Mutating a nanobody against a winged helix-turn-helix regulator

The target is a winged helix-turn-helix transcriptional regulator from Jatrophihabitans, possibly a single domain of the full protein.

Target sequence: MTSPTRDSTTDRPLAELFTLIGRRWTLRILWELRERTLSFNDLRRAVGGMSQSVLVTRLTELFGAGLVADVAGGYRLTPDGESLAREIGHLDAWAARWATDR

Starting nanobody (VHH): QVQLQESGGGLVQAGGSLRLSCAASGYTFSFLMMGWYRQAPGKEREFVAAIFSSGTKAYADSVKGRFTISRDNAKNTVYLQMNSLKPEDTAVYYCAAAVRREYLEWYWGQGTQVTVSS

A model of the two together, with the target as the first chain:
Amino acid sequence: MTSPTRDSTTDRPLAELFTLIGRRWTLRILWELRERTLSFNDLRRAVGGMSQSVLVTRLTELFGAGLVADVAGGYRLTPDGESLAREIGHLDAWAARWATDR
Amino acid sequence: QVQLQESGGGLVQAGGSLRLSCAASGYTFSFLMMGWYRQAPGKEREFVAAIFSSGTKAYADSVKGRFTISRDNAKNTVYLQMNSLKPEDTAVYYCAAAVRREYLEWYWGQGTQVTVSS
Repeated sequence: MTSPTRDSTTDRPLAELFTLIGRRWTLRILWELRERTLSFNDLRRAVGGMSQSVLVTRLTELFGAGLVADVAGGYRLTPDGESLAREIGHLDAWAARWATDR
Repeated sequence: QVQLQESGGGLVQAGGSLRLSCAASGYTFSFLMMGWYRQAPGKEREFVAAIFSSGTKAYADSVKGRFTISRDNAKNTVYLQMNSLKPEDTAVYYCAAAVRREYLEWYWGQGTQVTVSS
């Protein structure tokens, strides 16, 4: 056995990812941070409708997941975060085609 | 088990200053986040300020420019310097910290009262 006991969430990486990105605002935060650094207040304005408390919570979750880092001047995606945002972009393109070609 | 202890609250006249401290114990490594929230009577708890593991800071709009968060990593302590205090700043101030174990875990202090008189 190469691993200790794992819960069902750990055994299903996609389900774990969906739990993370399924939280309200998380996908929008990842999207707004593509290829740029935003301050706390600029990020809150870019997403819109999100309380400061919720933004702190979402950023803390994303730091823990290794998808966002805090840097001088604010917040940016890590390499893993940028890779995930690209995959979301492919899904977005798929959804646009699906909606048009139904 | 992480324990957070606030200190430094009290009564102060409008325009005055206070410095809050929050000492963390029961955990020997860095936090993802440490910060301050406050709750006035009859209102929801609201965010005030946070400092993240790299030292990046975030502030609520209502306190930006008046409050400064800082950290002493050697003492596992976070501070909130509150200047130009207003009666609207009257609240119980809570220290908060987030730790990544298997899951993200949040810890809260018991709170310290800040009262700003006219």

The site combined a helical surface, including target Phe40, Arg44 and the stretch from Gln52 to Gly64, with the strand residues Asp70 and Tyr75. Numbering is sequential along each chain and follows no antibody scheme. All structures and binding effects here are model predictions, not experimental results. Each variant carried one nanobody mutation and was compared with the parent, the best design up to that point.

Variant 1. With p.Lys57Thr in CDR2, the modelled interface was essentially unchanged. The lysine had only grazed target Tyr75, and the threonine made no lasting contact, so little seemed to depend on this side chain. Binder Trp106 also lost its packing on target Thr57. The parent was kept.

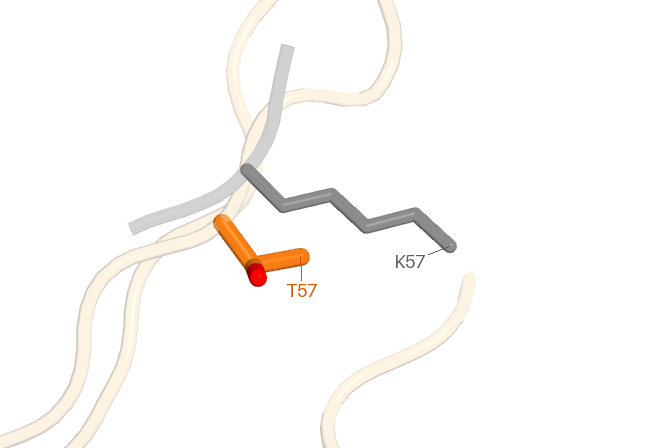
The p.Lys57Thr site, with no target residue near enough to draw; close-ups show old side chains in gray, new ones in orange and target residues in blue. These views use one predicted model apiece and draw its polar contacts as dashes; the description keeps to bonds found in a majority of the models.

Variant 2. The CDR2 mutation p.Thr56Leu was disfavored by the calculation. The threonine had hydrogen-bonded to target Asp70 and packed against both Asp70 and Tyr75, whereas the leucine variant could not be placed reliably. Leucine is larger and has no hydroxyl to offer a carboxylate, which may explain the loss.

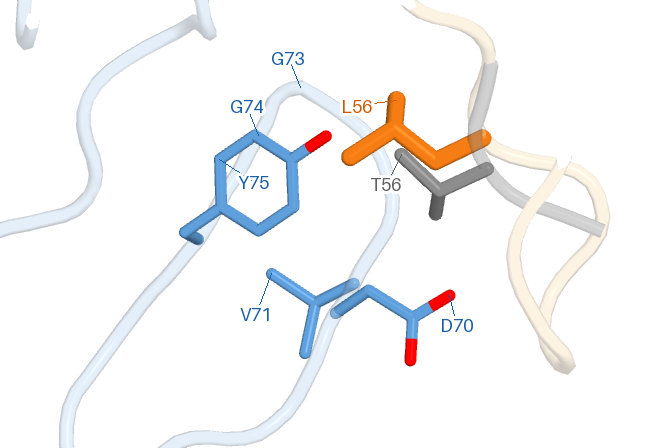
The p.Thr56Leu mutation beside target Asp70, Gly74 and Tyr75.

Variant 3. After p.Phe52Pro in CDR2, the modelled interface deteriorated sharply. The phenylalanine had rested against target Phe63 and Tyr75, and no dependable binding arrangement emerged without it. Proline probably could not span this aromatic patch, and it also restricts the backbone.

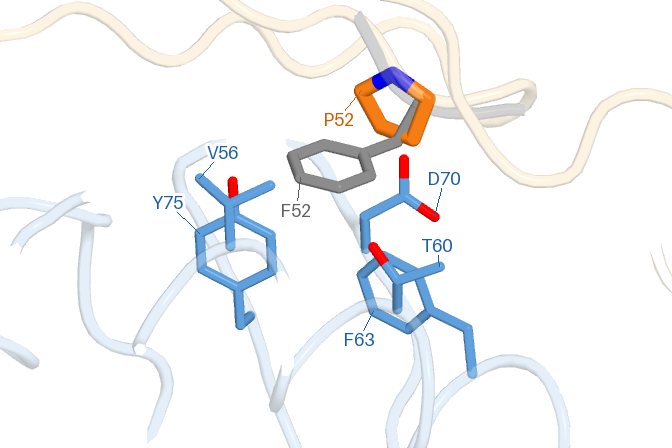
The p.Phe52Pro variant overlaid on the parent's pose, near target Phe63 and Tyr75.

Variant 4. At the same position, p.Phe52Asn was strongly disfavored, again leaving the pose uncertain. Asparagine lacks proline's backbone constraint, so the shared cause was more likely the missing ring against target Phe63 and Tyr75. A small polar amide is a poor substitute for a broad hydrophobic face.

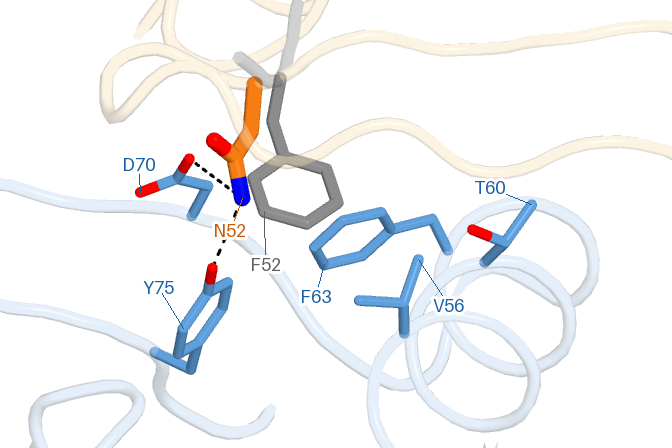
The p.Phe52Asn mutation with target Val56, Phe63 and Tyr75.

Variant 5. With p.Ser54Gly in CDR2, the modelled interface improved greatly. The serine had hydrogen-bonded to target Asp70. The glycine did so through its backbone, and binder Gly55 added another backbone hydrogen bond to the same residue. Glycine's small size and conformational freedom plausibly let the loop turn its amide groups toward the carboxylate. This variant became the parent.

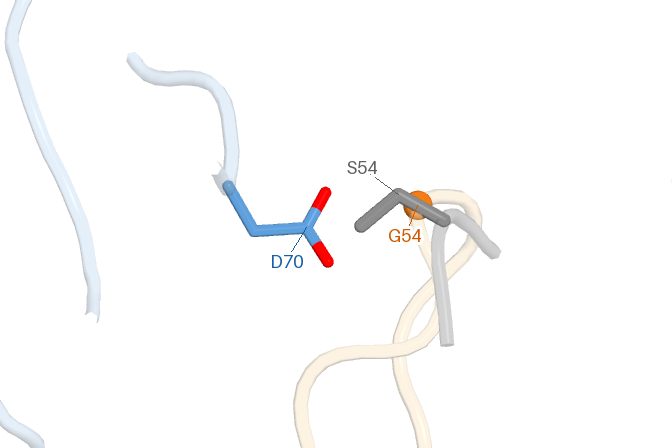
The p.Ser54Gly mutation next to target Asp70.

Variant 6. In CDR3, p.Leu104Val made little difference to the calculation. The leucine had packed against target Thr60 and Glu61, while the shorter valine only brushed those residues and Gly64. That packing apparently contributed little, and the mutation was not carried forward.

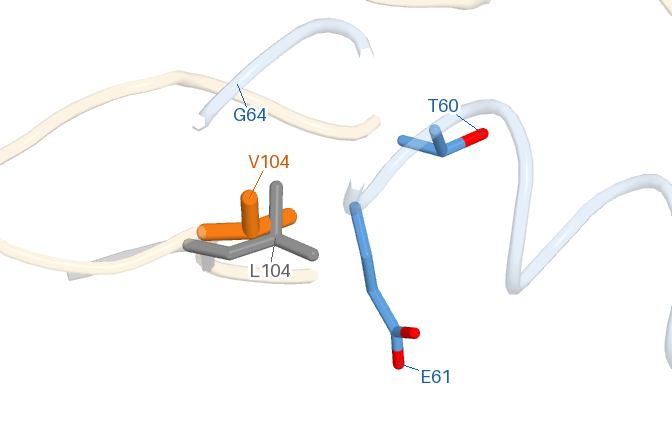
The p.Leu104Val mutation facing target Thr60, Glu61 and Gly64.

Variant 7. The calculation strongly disfavored p.Ala58Tyr in CDR2. The alanine's methyl group had lain against target Phe40, and with tyrosine the model found no convincing pose. An aromatic neighbor might seem to invite another ring, but there was probably no room for one.

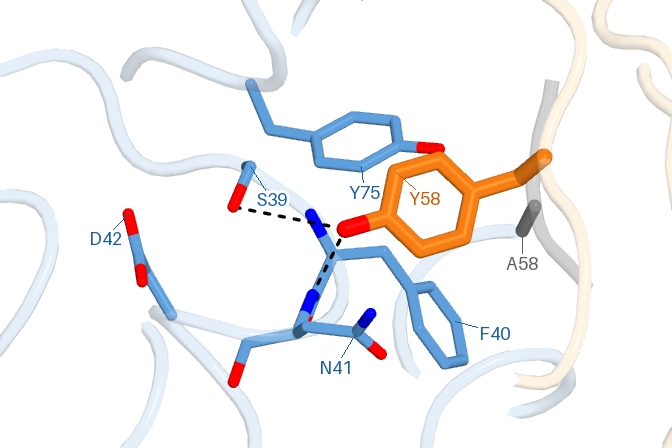
The p.Ala58Tyr mutation near target Phe40, Asn41 and Tyr75.

Variant 8. Introducing p.Thr56Asp in CDR2 made the modelled interface deteriorate severely. In the parent, the threonine bonded to target Asp70 through both backbone and side chain, and packed on Asp70 and Tyr75. The aspartate variant had no trustworthy pose. Like leucine, it removed the hydroxyl, and it likely added repulsion between two negative charges.

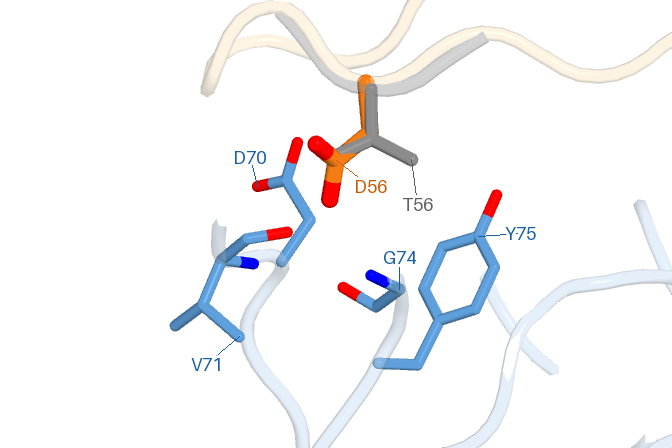
The p.Thr56Asp variant overlaid on the parent's pose, beside target Asp70 and Tyr75.

Variant 9. The CDR2 mutation p.Ala58Trp was heavily disfavored. Alanine's contact with target Phe40 gave way to a complex that could not be modelled with confidence. As with tyrosine, a large ring seemed too much for a space that a methyl group had filled.

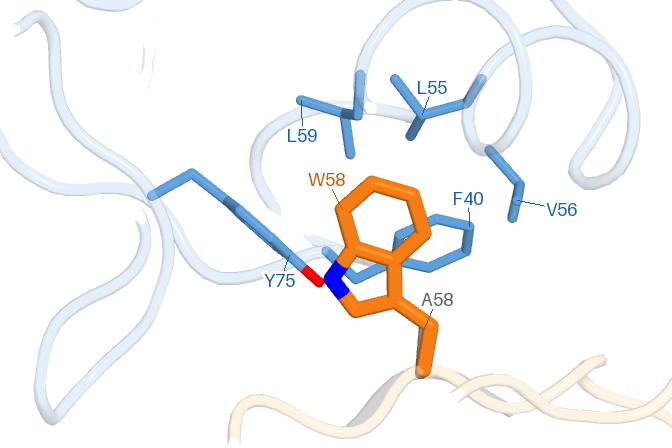
The p.Ala58Trp variant overlaid on the parent's pose, among target Phe40, Val56, Leu59 and Tyr75.

Variant 10. With p.Gly54Asn in CDR2, the modelled interface deteriorated markedly. The asparagine packed against target Asp70 and hydrogen-bonded to the backbone of target Gly74, but the backbone bonds from binder positions 54 and 55 to Asp70 disappeared. Binder Leu32 also lost its packing on target Gly64, as did binder Phe52 on target Tyr75. Together with the serine result, this suggested that the loop sat best with no side chain here.

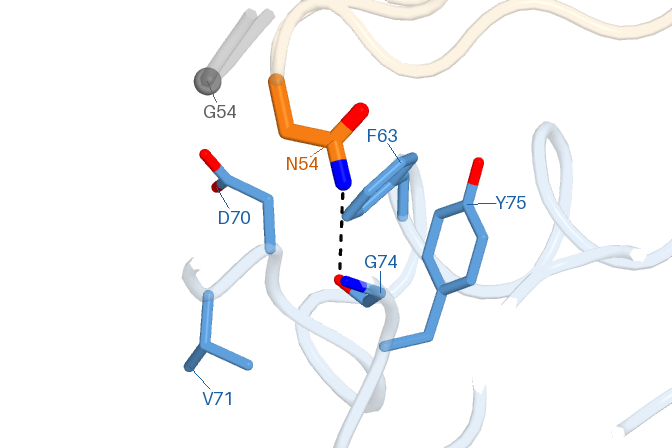
The p.Gly54Asn mutation with target Asp70, Gly74 and Tyr75.

Variant 11. The calculation disfavored p.Ala58Ile in CDR2, though less severely than the aromatic replacements. The isoleucine kept alanine's contact with target Phe40 and also reached target Tyr75. The extra contact brought no benefit, perhaps because a branched side chain crowded the site.

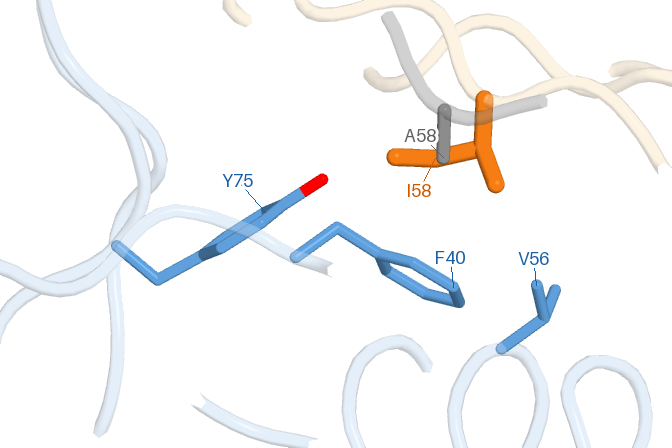
The p.Ala58Ile mutation near target Phe40, Val56 and Tyr75.

Variant 12. In CDR1, p.Leu32Phe caused the modelled interface to deteriorate. Both leucine and phenylalanine packed against target Phe63 and Gly64, so the contacts did not explain the difference.

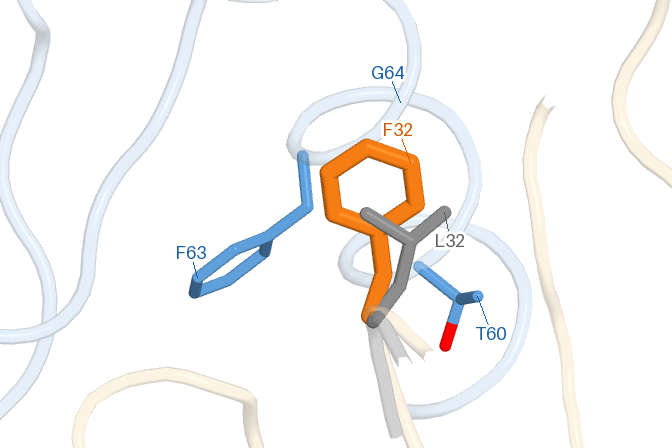
The p.Leu32Phe mutation facing target Thr60, Phe63 and Gly64.

Variant 13. The CDR2 mutation p.Ala58Gly was strongly disfavored. Where alanine had packed against target Phe40, glycine hardly reached it. New packing of binder Ala50 on target Val56, and of binder Thr56 on target Gly74, did not compensate. With both smaller and larger residues faring worse, a methyl group appeared to be the best fit, and it may also have steadied the backbone.

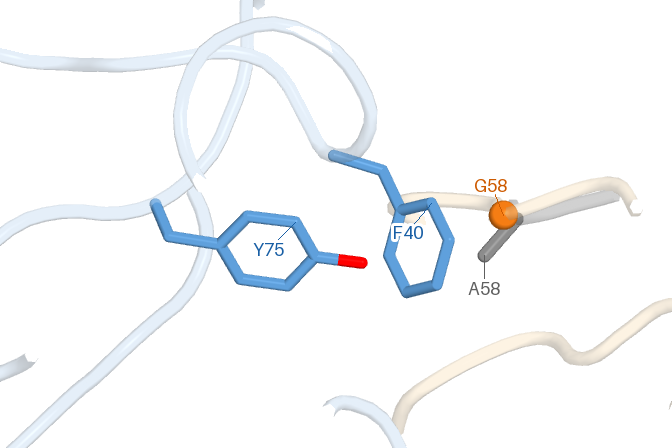
The p.Ala58Gly mutation with target Phe40 and Tyr75.

Variant 14. The modelled interface held roughly level with p.Leu104Asp in CDR3. Leucine's packing on target Thr60 and Glu61 was replaced by a glancing contact with target Arg23, and binder Arg100 gained a hydrogen bond to the backbone of target Phe63. Tolerance of both valine and aspartate suggested a peripheral position. The parent was retained.

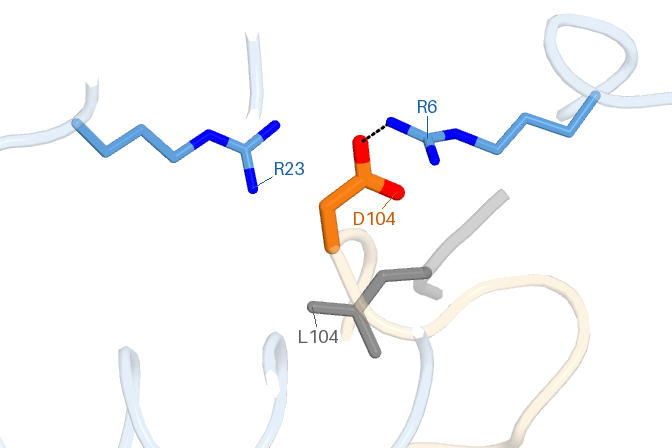
The p.Leu104Asp mutation near target Arg6 and Arg23, with the parent overlaid on the variant's pose.

Variant 15. With p.Phe52Val in CDR2, the modelled interface deteriorated steeply. In this parent, the ring packed against target Val56, Leu59, Phe63 and Tyr75, while the valine variant gave no reliable pose. Hydrophobicity alone was apparently insufficient, and the pocket seemed to need phenylalanine's size or flat shape.

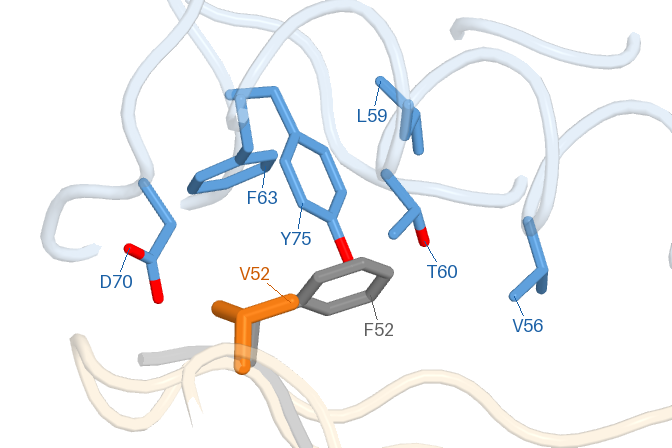
The p.Phe52Val variant overlaid on the parent's pose, among target Val56, Leu59, Phe63 and Tyr75.

Variant 16. The CDR3 mutation p.Tyr103Leu was neither favored nor disfavored. Neither side chain held a persistent contact with the target, so there was probably little to gain or lose. The tyrosine stayed.

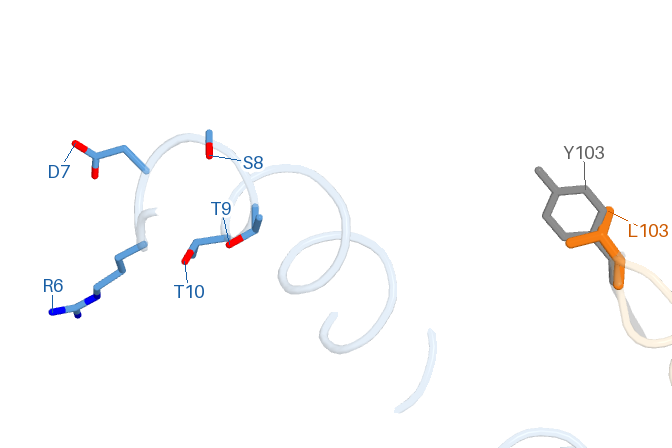
The p.Tyr103Leu mutation with target residues Arg6 to Thr10.

Variant 17. Next door, p.Glu102Leu left the modelled interface about the same. Neither glutamate nor leucine engaged the target consistently, which likely explains why removing a charge mattered so little. The mutation was not kept.

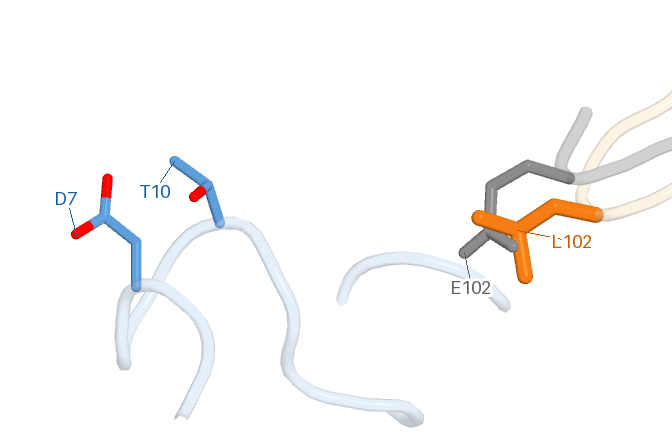
The p.Glu102Leu mutation with target Asp7 and Thr10.

Variant 18. In CDR2, p.Ser53Ile was favored by the calculation. The serine had lightly touched target Phe63 and Asp70, and the isoleucine only skimmed Asp70. Elsewhere, binder Thr56 gained a hydrogen bond to target Tyr75, while binder Phe52 stopped packing on target Leu59 and binder Leu104 on target Thr60. The benefit may have been indirect, with the branched side chain adjusting how the loop sat. This mutation was kept.

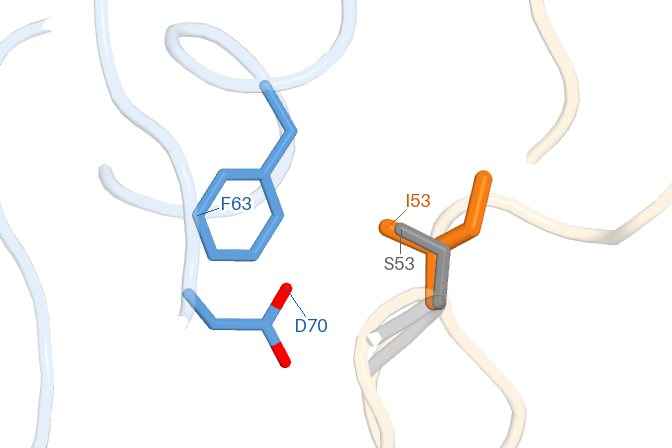
The p.Ser53Ile mutation beside target Phe63 and Asp70.

The best design overall combined p.Ser54Gly and p.Ser53Ile. Its interface was predicted with confidence and was strongly favored over that of the starting nanobody.

Final nanobody: QVQLQESGGGLVQAGGSLRLSCAASGYTFSFLMMGWYRQAPGKEREFVAAIFIGGTKAYADSVKGRFTISRDNAKNTVYLQMNSLKPEDTAVYYCAAAVRREYLEWYWGQGTQVTVSS

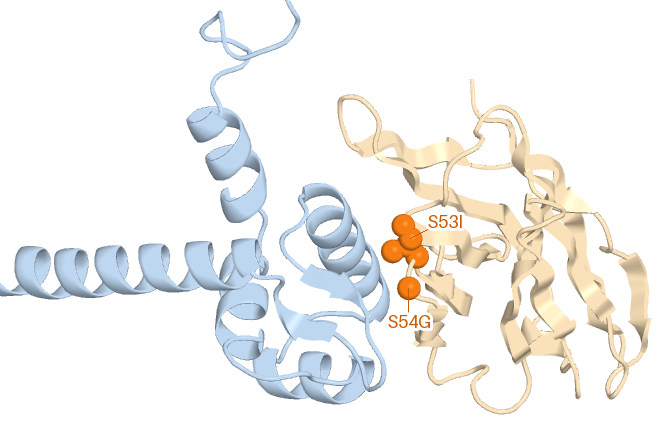
The whole final complex, with the target in pale blue, the nanobody in pale orange and side chains that differ from the start as orange spheres.

Against this target, the predictions favor an interface centered on CDR2. Binder Phe52 supplies a large aromatic ring for target Val56, Phe63 and Tyr75. Binder Gly54 and Gly55 present their backbone to target Asp70, while binder Thr56 provides a compact hydroxyl-bearing side chain that bonds to Asp70 and Tyr75. Binder Ala58 fits a methyl group against target Phe40. Isoleucine is preferred to serine at binder position 53, and leucine to phenylalanine at position 32 in CDR1.

Other modelled contacts were never tested by mutation, including binder Phe47 on target Gln52, Ser53 and Val56, the salt bridge from binder Asp61 to target Arg44, and binder Trp106 on target Thr57 and Thr60. Binder positions 57 and 102 to 104 tolerated the changes tried but offered no clear gain. The predictions argue against losing the binder's ring at 52, adding a side chain at 54, trading the hydroxyl at 56 for hydrophobic bulk or negative charge, and making 58 larger or smaller than alanine.